Student: The target is the gamma subunit of the oxygenase component of a bacterial alkene monooxygenase system.

Target sequence: MSLFPIVGRFVGDFVPHLVAVDTSDTIDQIAEKVAVHTVGRRLPPDPTATGYEVLLDGETLDGGATLEAIMTKREMLPLQWFDVRFKK

Starting minibinder: SLKEMIKLLDETLEKYKNDPKFRKMLKKQAKQAKKDEKEYLEYVKKNPEEYKNGPYAGKKMKNGKYPDASATIIPKIGGLDFPPAPYSPNQ

Co-folded model of the target and the binder:
């Protein structure tokens, strides 16, 4: 369990956010940590959404996977860009 | 907290400052951020009713920052001010 810095941007927002996450966080937990900077601020919450979807390099990540599990499967650099959007 | 975030960034930059993959990634991200801002501003121009009284309506970024939002008639989205996330892609 260790802090890891990412860049997170919620789709529809133009502001990328610097977010510290934990390597033990699930992708869903990371999505929440990104979303709090945008949802209810520059974008309204979406009552029809069933959660969030996270994309890295255009690939949708498994929401139940931990960041450290993702890191064993692919090269991961700090400050890598995660896109987050409402899941419908 | 902000203090913890700054410490994390300092440690990260020190560890990766000479990694060519890391430096290339930051340059690519800087280009993407500029593209996203341009697309956002173009969308706002084409859909002015959605953004007519928004905090950034008719404003341009300077030095990675937007000016203070102009107060207008617009629905709140979680708050009154959304600070831009200024960054330097040159690290």
């Amino acid at each position: 369990m260790s802090l890891f810095p990412i860049v997170g941007r919620f789709v529809g927002d133009f502001v990328p956010h610097l977010v510290a996450v934990d390597t033990s966080d699930t992708i869903d937990q990371i999505a929440e940590k990104v979303a709090v900077h945008t949802v209810g601020r520059r974008l309204p919450p979406d009552p029809t959404a069933t959660g969030y979807e996270v994309l890295l390099d255009g690939e949708t990540l498994d929401g139940g996977a931990t960041l450290e599990a993702i890191m064993t499967k692919r090269e991961m650099l700090p400050l890598q860009w995660f896109d987050v959007r409402f899941k419908k | 907290s902000l203090k913890e975030m700054i410490k994390l960034l300092d440690e990260t930059l020190e560890k990766y400052k000479n990694d060519p993959k890391f430096r290339k990634m930051l340059k690519k991200q800087a280009k993407q951020a500029k593209k996203d801002e341009k697309e956002y501003l173009e969308y706002v121009k084409k859909n002015p009713e959605e953004y007519k009284n928004g905090p950034y309506a008719g404003k341009k970024m300077k030095n990675g920052k937007y000016p203070d939002a102009s107060a207008t008639i617009i629905p709140k989205i979680g708050g009154l001010d959304f600070p831009p996330a200024p960054y330097s892609p040159n690290q």

None of these binders has been made or tested, so structures and binding effects alike are predictions.

The binder's Met5, in its first helix, rests against target Leu18, Val19 and Ala20. Does Met5 to Ala push affinity up or down?

Tutor: Neither direction, the prediction suggests. Alanine only grazes target Leu18 and Ala20, so methionine's extra reach seems to add little. The starting design remains our template, the best so far, on which each mutant is built.

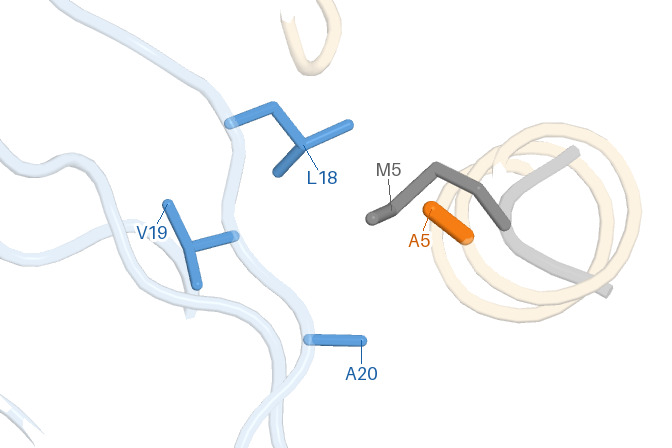
Met5 to Ala, with the old side chain gray, the new one orange, and target Leu18, Val19 and Ala20 blue. Only one of the repeated predictions is pictured each time, with dashes for its possible hydrogen bonds; the text counts only contacts that most of the models share.

Student: In the binder's loops, Tyr66 touches target Phe14, while Ile77 has no stable partner. Are Tyr66 to Met and Ile77 to Trp worth making together?

Tutor: Not for binding; no change is expected. The tryptophan reaches target Leu79, but the methionine hardly meets target Phe14. A gain may offset a loss, or neither may matter much. The template stays.

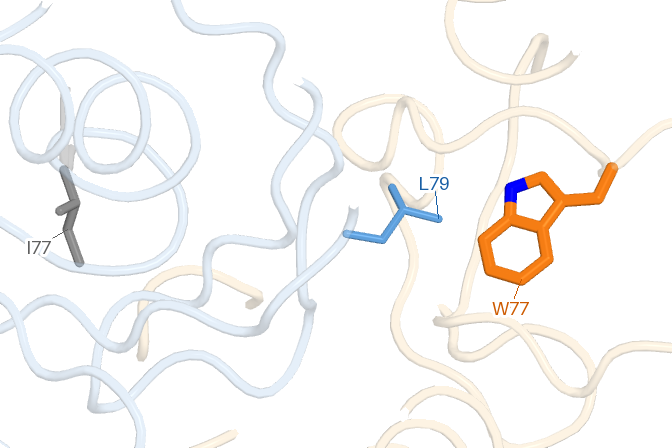
Ile77 to Trp beside target Leu79, with the old binder laid onto the new pose.

Student: Gln29, in the binder's second helix, hydrogen-bonds to the backbone of target Leu79 and leans on Trp81. How would you describe the impact of Gln29 to Met?

Tutor: Negligible, by prediction, so we keep glutamine. Methionine gives up the hydrogen bond but lies against target Val7, Leu79 and Trp81, and that nonpolar contact plausibly compensates.

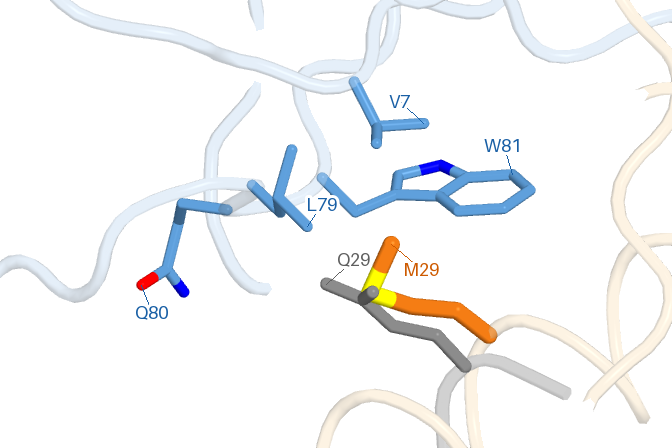
Gln29 to Met among target Val7, Leu79, Gln80 and Trp81.

Student: In the same helix, Phe22 covers target Pro78 and Leu79, and binder Leu26 also meets that leucine. Do Phe22 to Asp and Leu26 to Ala weaken the interaction?

Tutor: Yes, it is predicted to weaken greatly, and the mutant is dropped. No reliable bound arrangement emerges, so its contacts are unknown. Stripping two hydrophobic side chains and setting a charge by a nonpolar patch is probably costly, though the two mutations' effects cannot be separated.

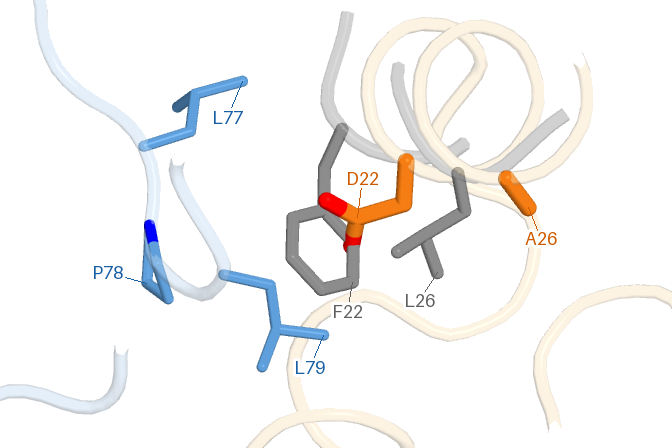
Phe22 to Asp and Leu26 to Ala, with target Leu77, Pro78 and Leu79.

Student: Back to binder Met5, lying on target Leu18 through Ala20, and the binder's unengaged Ile77. Would swapping the template for a mutant with Met5 to His and Ile77 to Pro improve binding?

Tutor: No, it is modelled as a lateral change and isn't kept. Histidine retains only target Ala20. The pose shifts, and binder Tyr87 gains a backbone hydrogen bond with target Arg42 and contact with Leu43 and Pro44, perhaps balancing the loss.

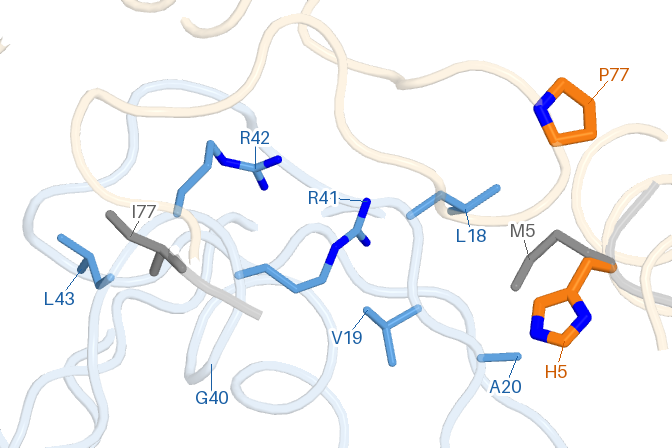
Met5 to His and Ile77 to Pro, with target Leu18 through Ala20 and Gly40 through Leu43.

Student: Neither Gly54, in a binder loop, nor Pro86, in its second strand, steadily touches the target. I'd welcome your opinion on whether Gly54 to Leu with Pro86 to Ile moves affinity up or down.

Tutor: Up, in the prediction, and this becomes the template. The pose shifts, with leucine settling against target Gly40, Leu43 and Pro44. Isoleucine meets target Val15 and His17, and its backbone hydrogen-bonds to those of Pro16 and Leu18. Proline lacks the amide hydrogen used in strand pairing, so replacing it may help, as may the leucine's added surface.

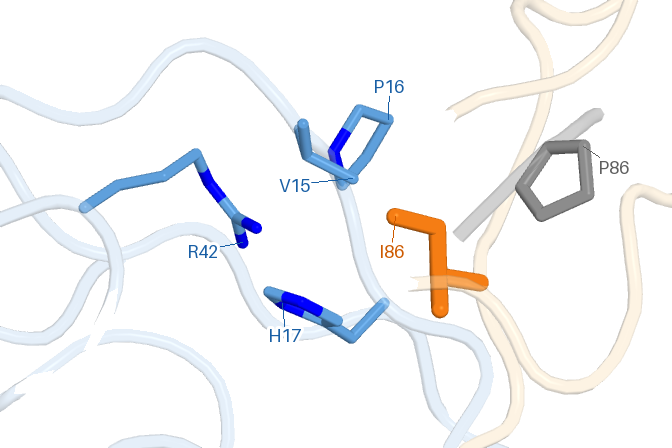
Pro86 to Ile near target Val15, Pro16, His17 and Arg42, with the old binder laid onto the new pose.

Student: Pro84, in that binder strand, just brushes target Pro16. I'm thinking about Pro84 to Ile. Worth it?

Tutor: Probably, yes. A gain in binding is predicted, and the mutation is carried forward. Isoleucine lies against target His17 and Leu18. Its branched side chain favors an extended backbone, so it likely steadies the strand while adding nonpolar contact.

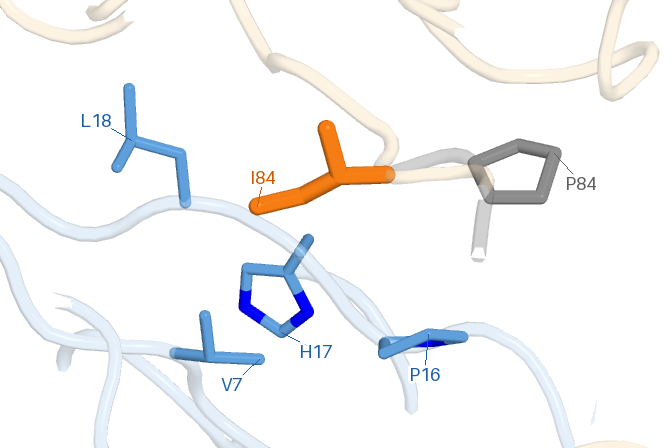
Pro84 to Ile beside target Val7, Pro16, His17 and Leu18.

Student: That isoleucine now meets target His17 and Leu18, and Leu13 in the binder's first helix touches target Leu79. What is the impact of Leu13 to Ala with Ile84 to His?

Tutor: Negative, the prediction says, so the template stands. Alanine loses hold of the target, and histidine contacts target Val7 and Pro16 instead. Either lost hydrophobic contact could explain the decline.

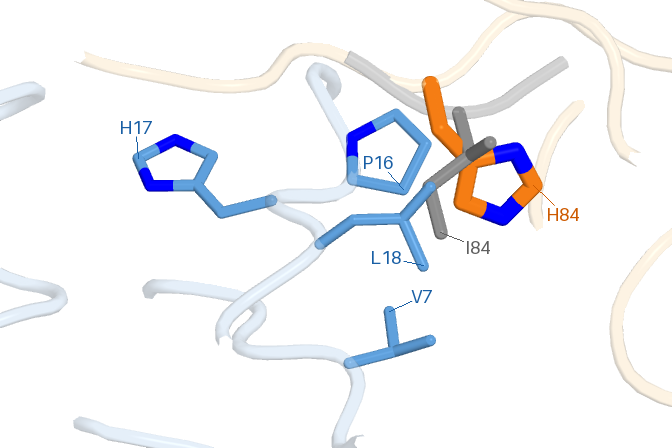
Ile84 to His beside target Val7, Pro16, His17 and Leu18.

Student: In the binder's loops, Tyr51 lies along target Arg42, Leu43 and Pro44. Binder Tyr87 touches target His17 and His37 and hydrogen-bonds to Arg42. Do Tyr51 to Val and Tyr87 to Asn weaken the interaction?

Tutor: No, predicted binding is essentially unaffected, and the template is unchanged. Valine only skims target Pro44, while asparagine hydrogen-bonds to target His37. That bond may compensate in part, but the contacts don't fully explain why losing both rings is tolerated.

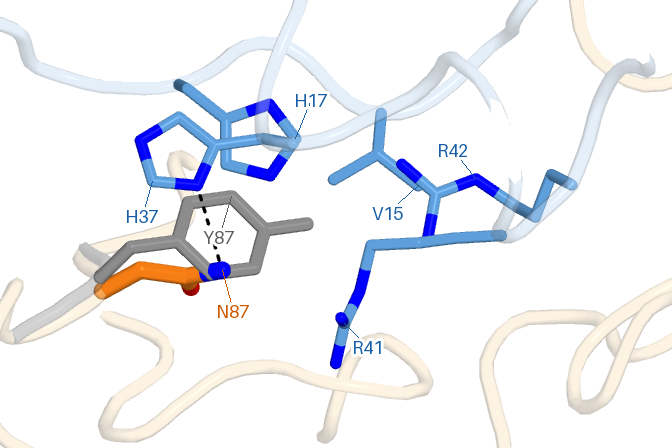
Tyr87 to Asn among target Val15, His17, His37, Arg41 and Arg42.

Student: Glu37, in the binder's second helix, sits against target Phe14. Would Glu37 to Ile improve on the template?

Tutor: No, a sideways move is expected, so glutamate stays. Isoleucine touches the same ring, and glutamate's methylene groups may already supply what that contact needs.

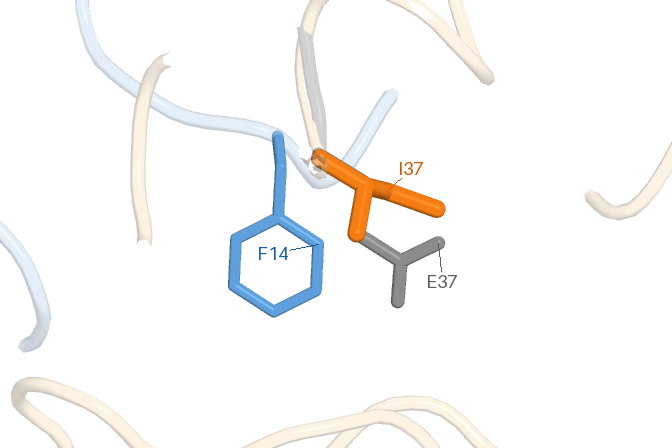
Glu37 to Ile next to target Phe14.

Student: Tyr16, in the binder's first helix, contacts target Leu77 and Pro78. Does Tyr16 to Thr send affinity up or down?

Tutor: Neither, as modelled, and it isn't adopted. Threonine makes no lasting target contact, but binder Lys21 picks up target Leu77. The tyrosine appears dispensable when its neighbors cover this loop.

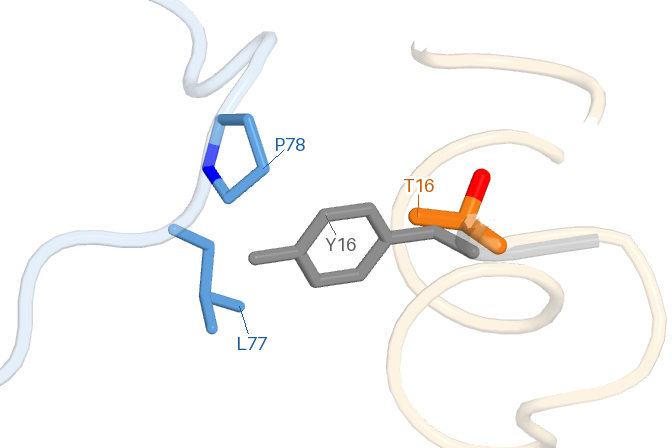
Tyr16 to Thr near target Leu77 and Pro78.

Student: Consider Ile84 to Val, where the binder's strand rests on target His17 and Leu18. Is that worthwhile?

Tutor: Not for binding; no change is predicted, and isoleucine remains. Valine keeps both contacts. Since both fare better than proline, a branched, strand-friendly hydrophobic residue seems to matter more than its exact length.

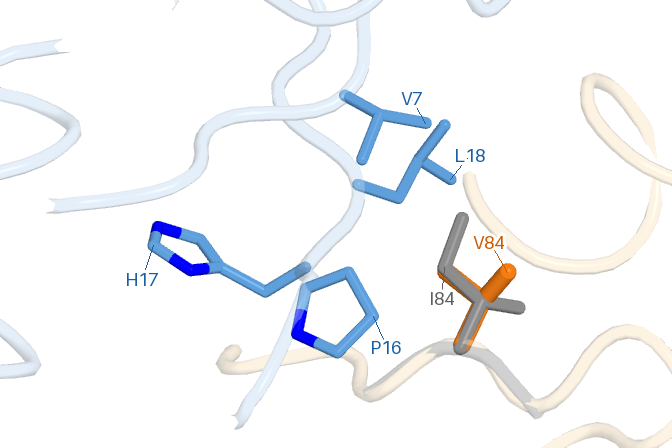
Ile84 to Val beside target Val7, Pro16, His17 and Leu18.

Student: Binder Leu13 touches target Leu79, and Lys21, in the binder's second helix, forms a salt bridge with target Glu75. How would you describe the effect of Leu13 to Ile plus Lys21 to Arg?

Tutor: Most likely negligible, going by the prediction, so neither is kept. Isoleucine still meets target Leu79, and arginine preserves the bridge while also touching target Leu77. Both conserve the original chemistry, which probably explains the result.

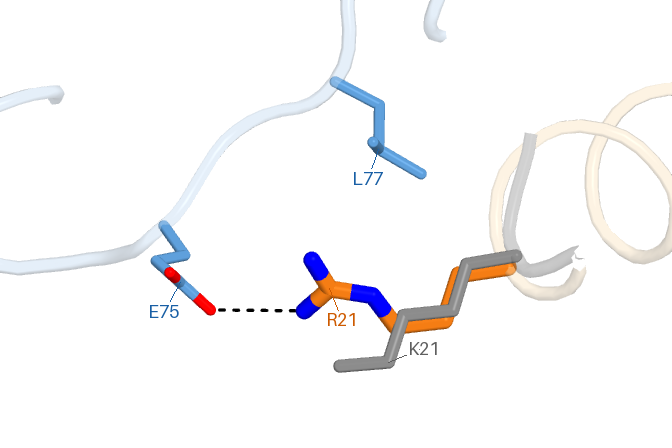
Lys21 to Arg with target Glu75 and Leu77.

Student: In the current template, Met5 touches only target Leu18, and the binder's loop residue Phe82 has no regular partner. Do Met5 to Arg and Phe82 to Tyr weaken the interaction?

Tutor: No, it is predicted to tighten, and both join the template. Arginine lies against target Leu18 and Ala20, presumably using its long aliphatic stem. Tyrosine meets target Pro16 and hydrogen-bonds to Trp81. Its new hydroxyl is a tempting explanation, given that earlier replacements of binder Met5 change little, but no mutant isolates it.

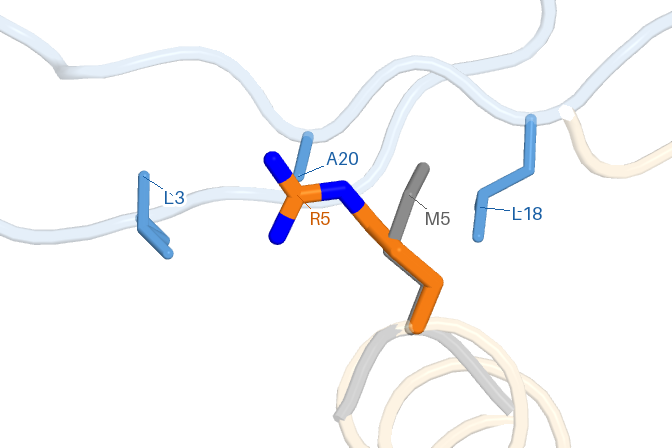
Met5 to Arg near target Leu3, Leu18 and Ala20.

Student: Leu8, in the binder's first helix, touches target Pro5, and binder Tyr66 now meets target Phe14 and Val15. Would a mutant with Leu8 to Phe and Tyr66 to Phe improve our binder?

Tutor: Yes, an improvement is predicted, making this the template. Binder Phe8 spreads across target Leu3, Phe4, Pro5 and Ala20, while binder Phe66 keeps the tyrosine's partners. Broader coverage of that hydrophobic strand surface is a plausible reason, though removing the hydroxyl could contribute.

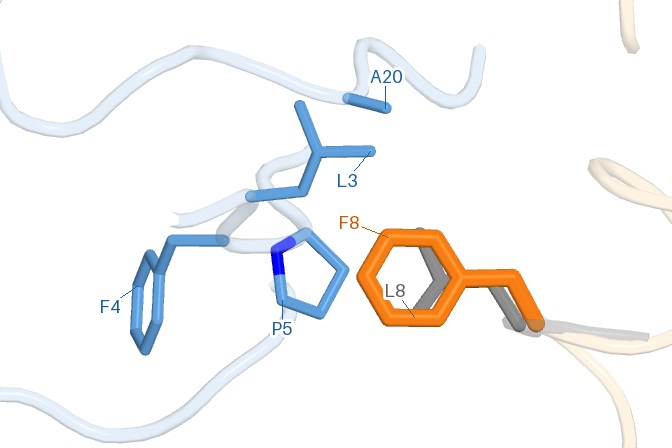
Leu8 to Phe against target Leu3, Phe4, Pro5 and Ala20.

Student: The binder's loop residue Ala57 shares a backbone hydrogen bond with target Arg41. Its strand residue Ala85 pairs likewise with target Pro16 and Leu18 and touches His17. Do Ala57 to Pro and Ala85 to Ser push affinity up or down?

Tutor: Far down, by prediction, so both alanines stay. Serine preserves the strand contacts, but proline loses the bond to target Arg41, as does neighboring binder Tyr56. Proline cannot donate a backbone hydrogen bond and may distort the loop, making it the likelier cause, although the serine is never examined alone.

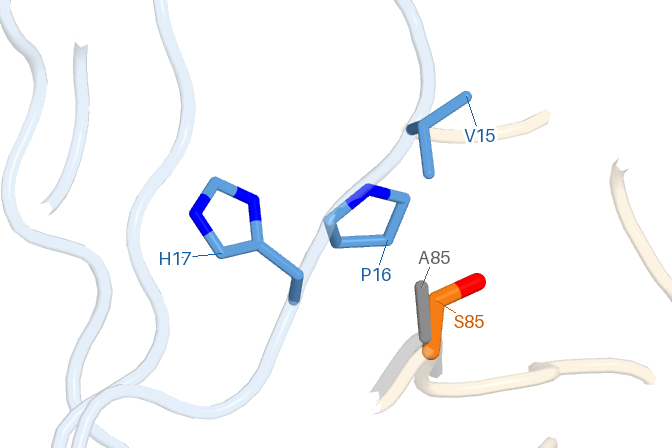
Ala85 to Ser beside target Val15, Pro16 and His17.

Student: Which design comes out best overall?

Tutor: The one carrying Met5 to Arg, Leu8 to Phe, Gly54 to Leu, Tyr66 to Phe, Phe82 to Tyr, Pro84 to Ile and Pro86 to Ile. It is predicted to bind far better than the start, with a confidently modelled interface.

Its sequence: SLKERIKFLDETLEKYKNDPKFRKMLKKQAKQAKKDEKEYLEYVKKNPEEYKNLPYAGKKMKNGKFPDASATIIPKIGGLDYPIAIYSPNQ

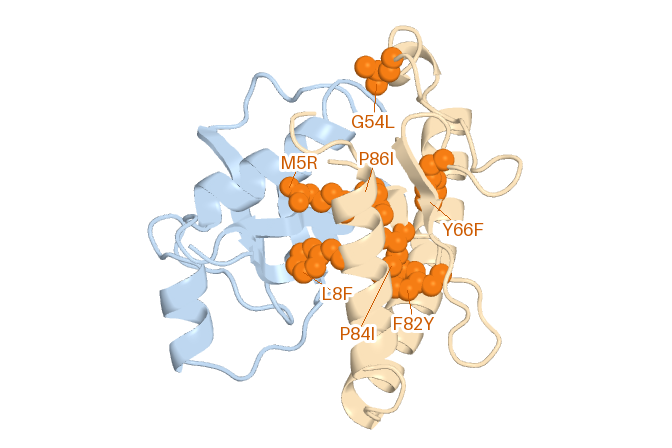
The whole final complex, with the target pale blue, the binder pale orange, and side chains that differ from the start as orange spheres.

Student: So what does this target want from a binder?

Tutor: The predictions favor hydrophobic coverage combined with backbone pairing. On the binder's helices, that means an aromatic ring at position 8 over target Leu3, Phe4, Pro5 and Ala20, and nonpolar side chains at 13, 22 and 25 around target Leu79.

In the binder's strand, they favor isoleucine or valine at 84 and isoleucine at 86, flanking Ala85, which in the final design makes the backbone bonds to target Pro16 and Leu18. In the loops, the favored design places binder Leu54 against target Leu43 and Pro44, binder Phe66 against target Phe14, and binder Tyr82 within hydrogen-bonding reach of target Trp81. The backbone at binder positions 56 and 57 holds target Arg41.

Salt bridges link binder Lys21, Asp36 and Asp68 to target Glu75, Arg9 and the Arg41–Arg42 pair, respectively, though no mutant isolates their worth. Binder positions 5, 16, 29 and 37 appear more forgiving.

The predictions argue against proline where the binder's backbone pairs with or runs alongside the target, at 57, 84 and 86, and against small or polar replacements at 13, 22, 26 and 84. Most of those cautions rest on paired mutations, so they are less certain for any single position.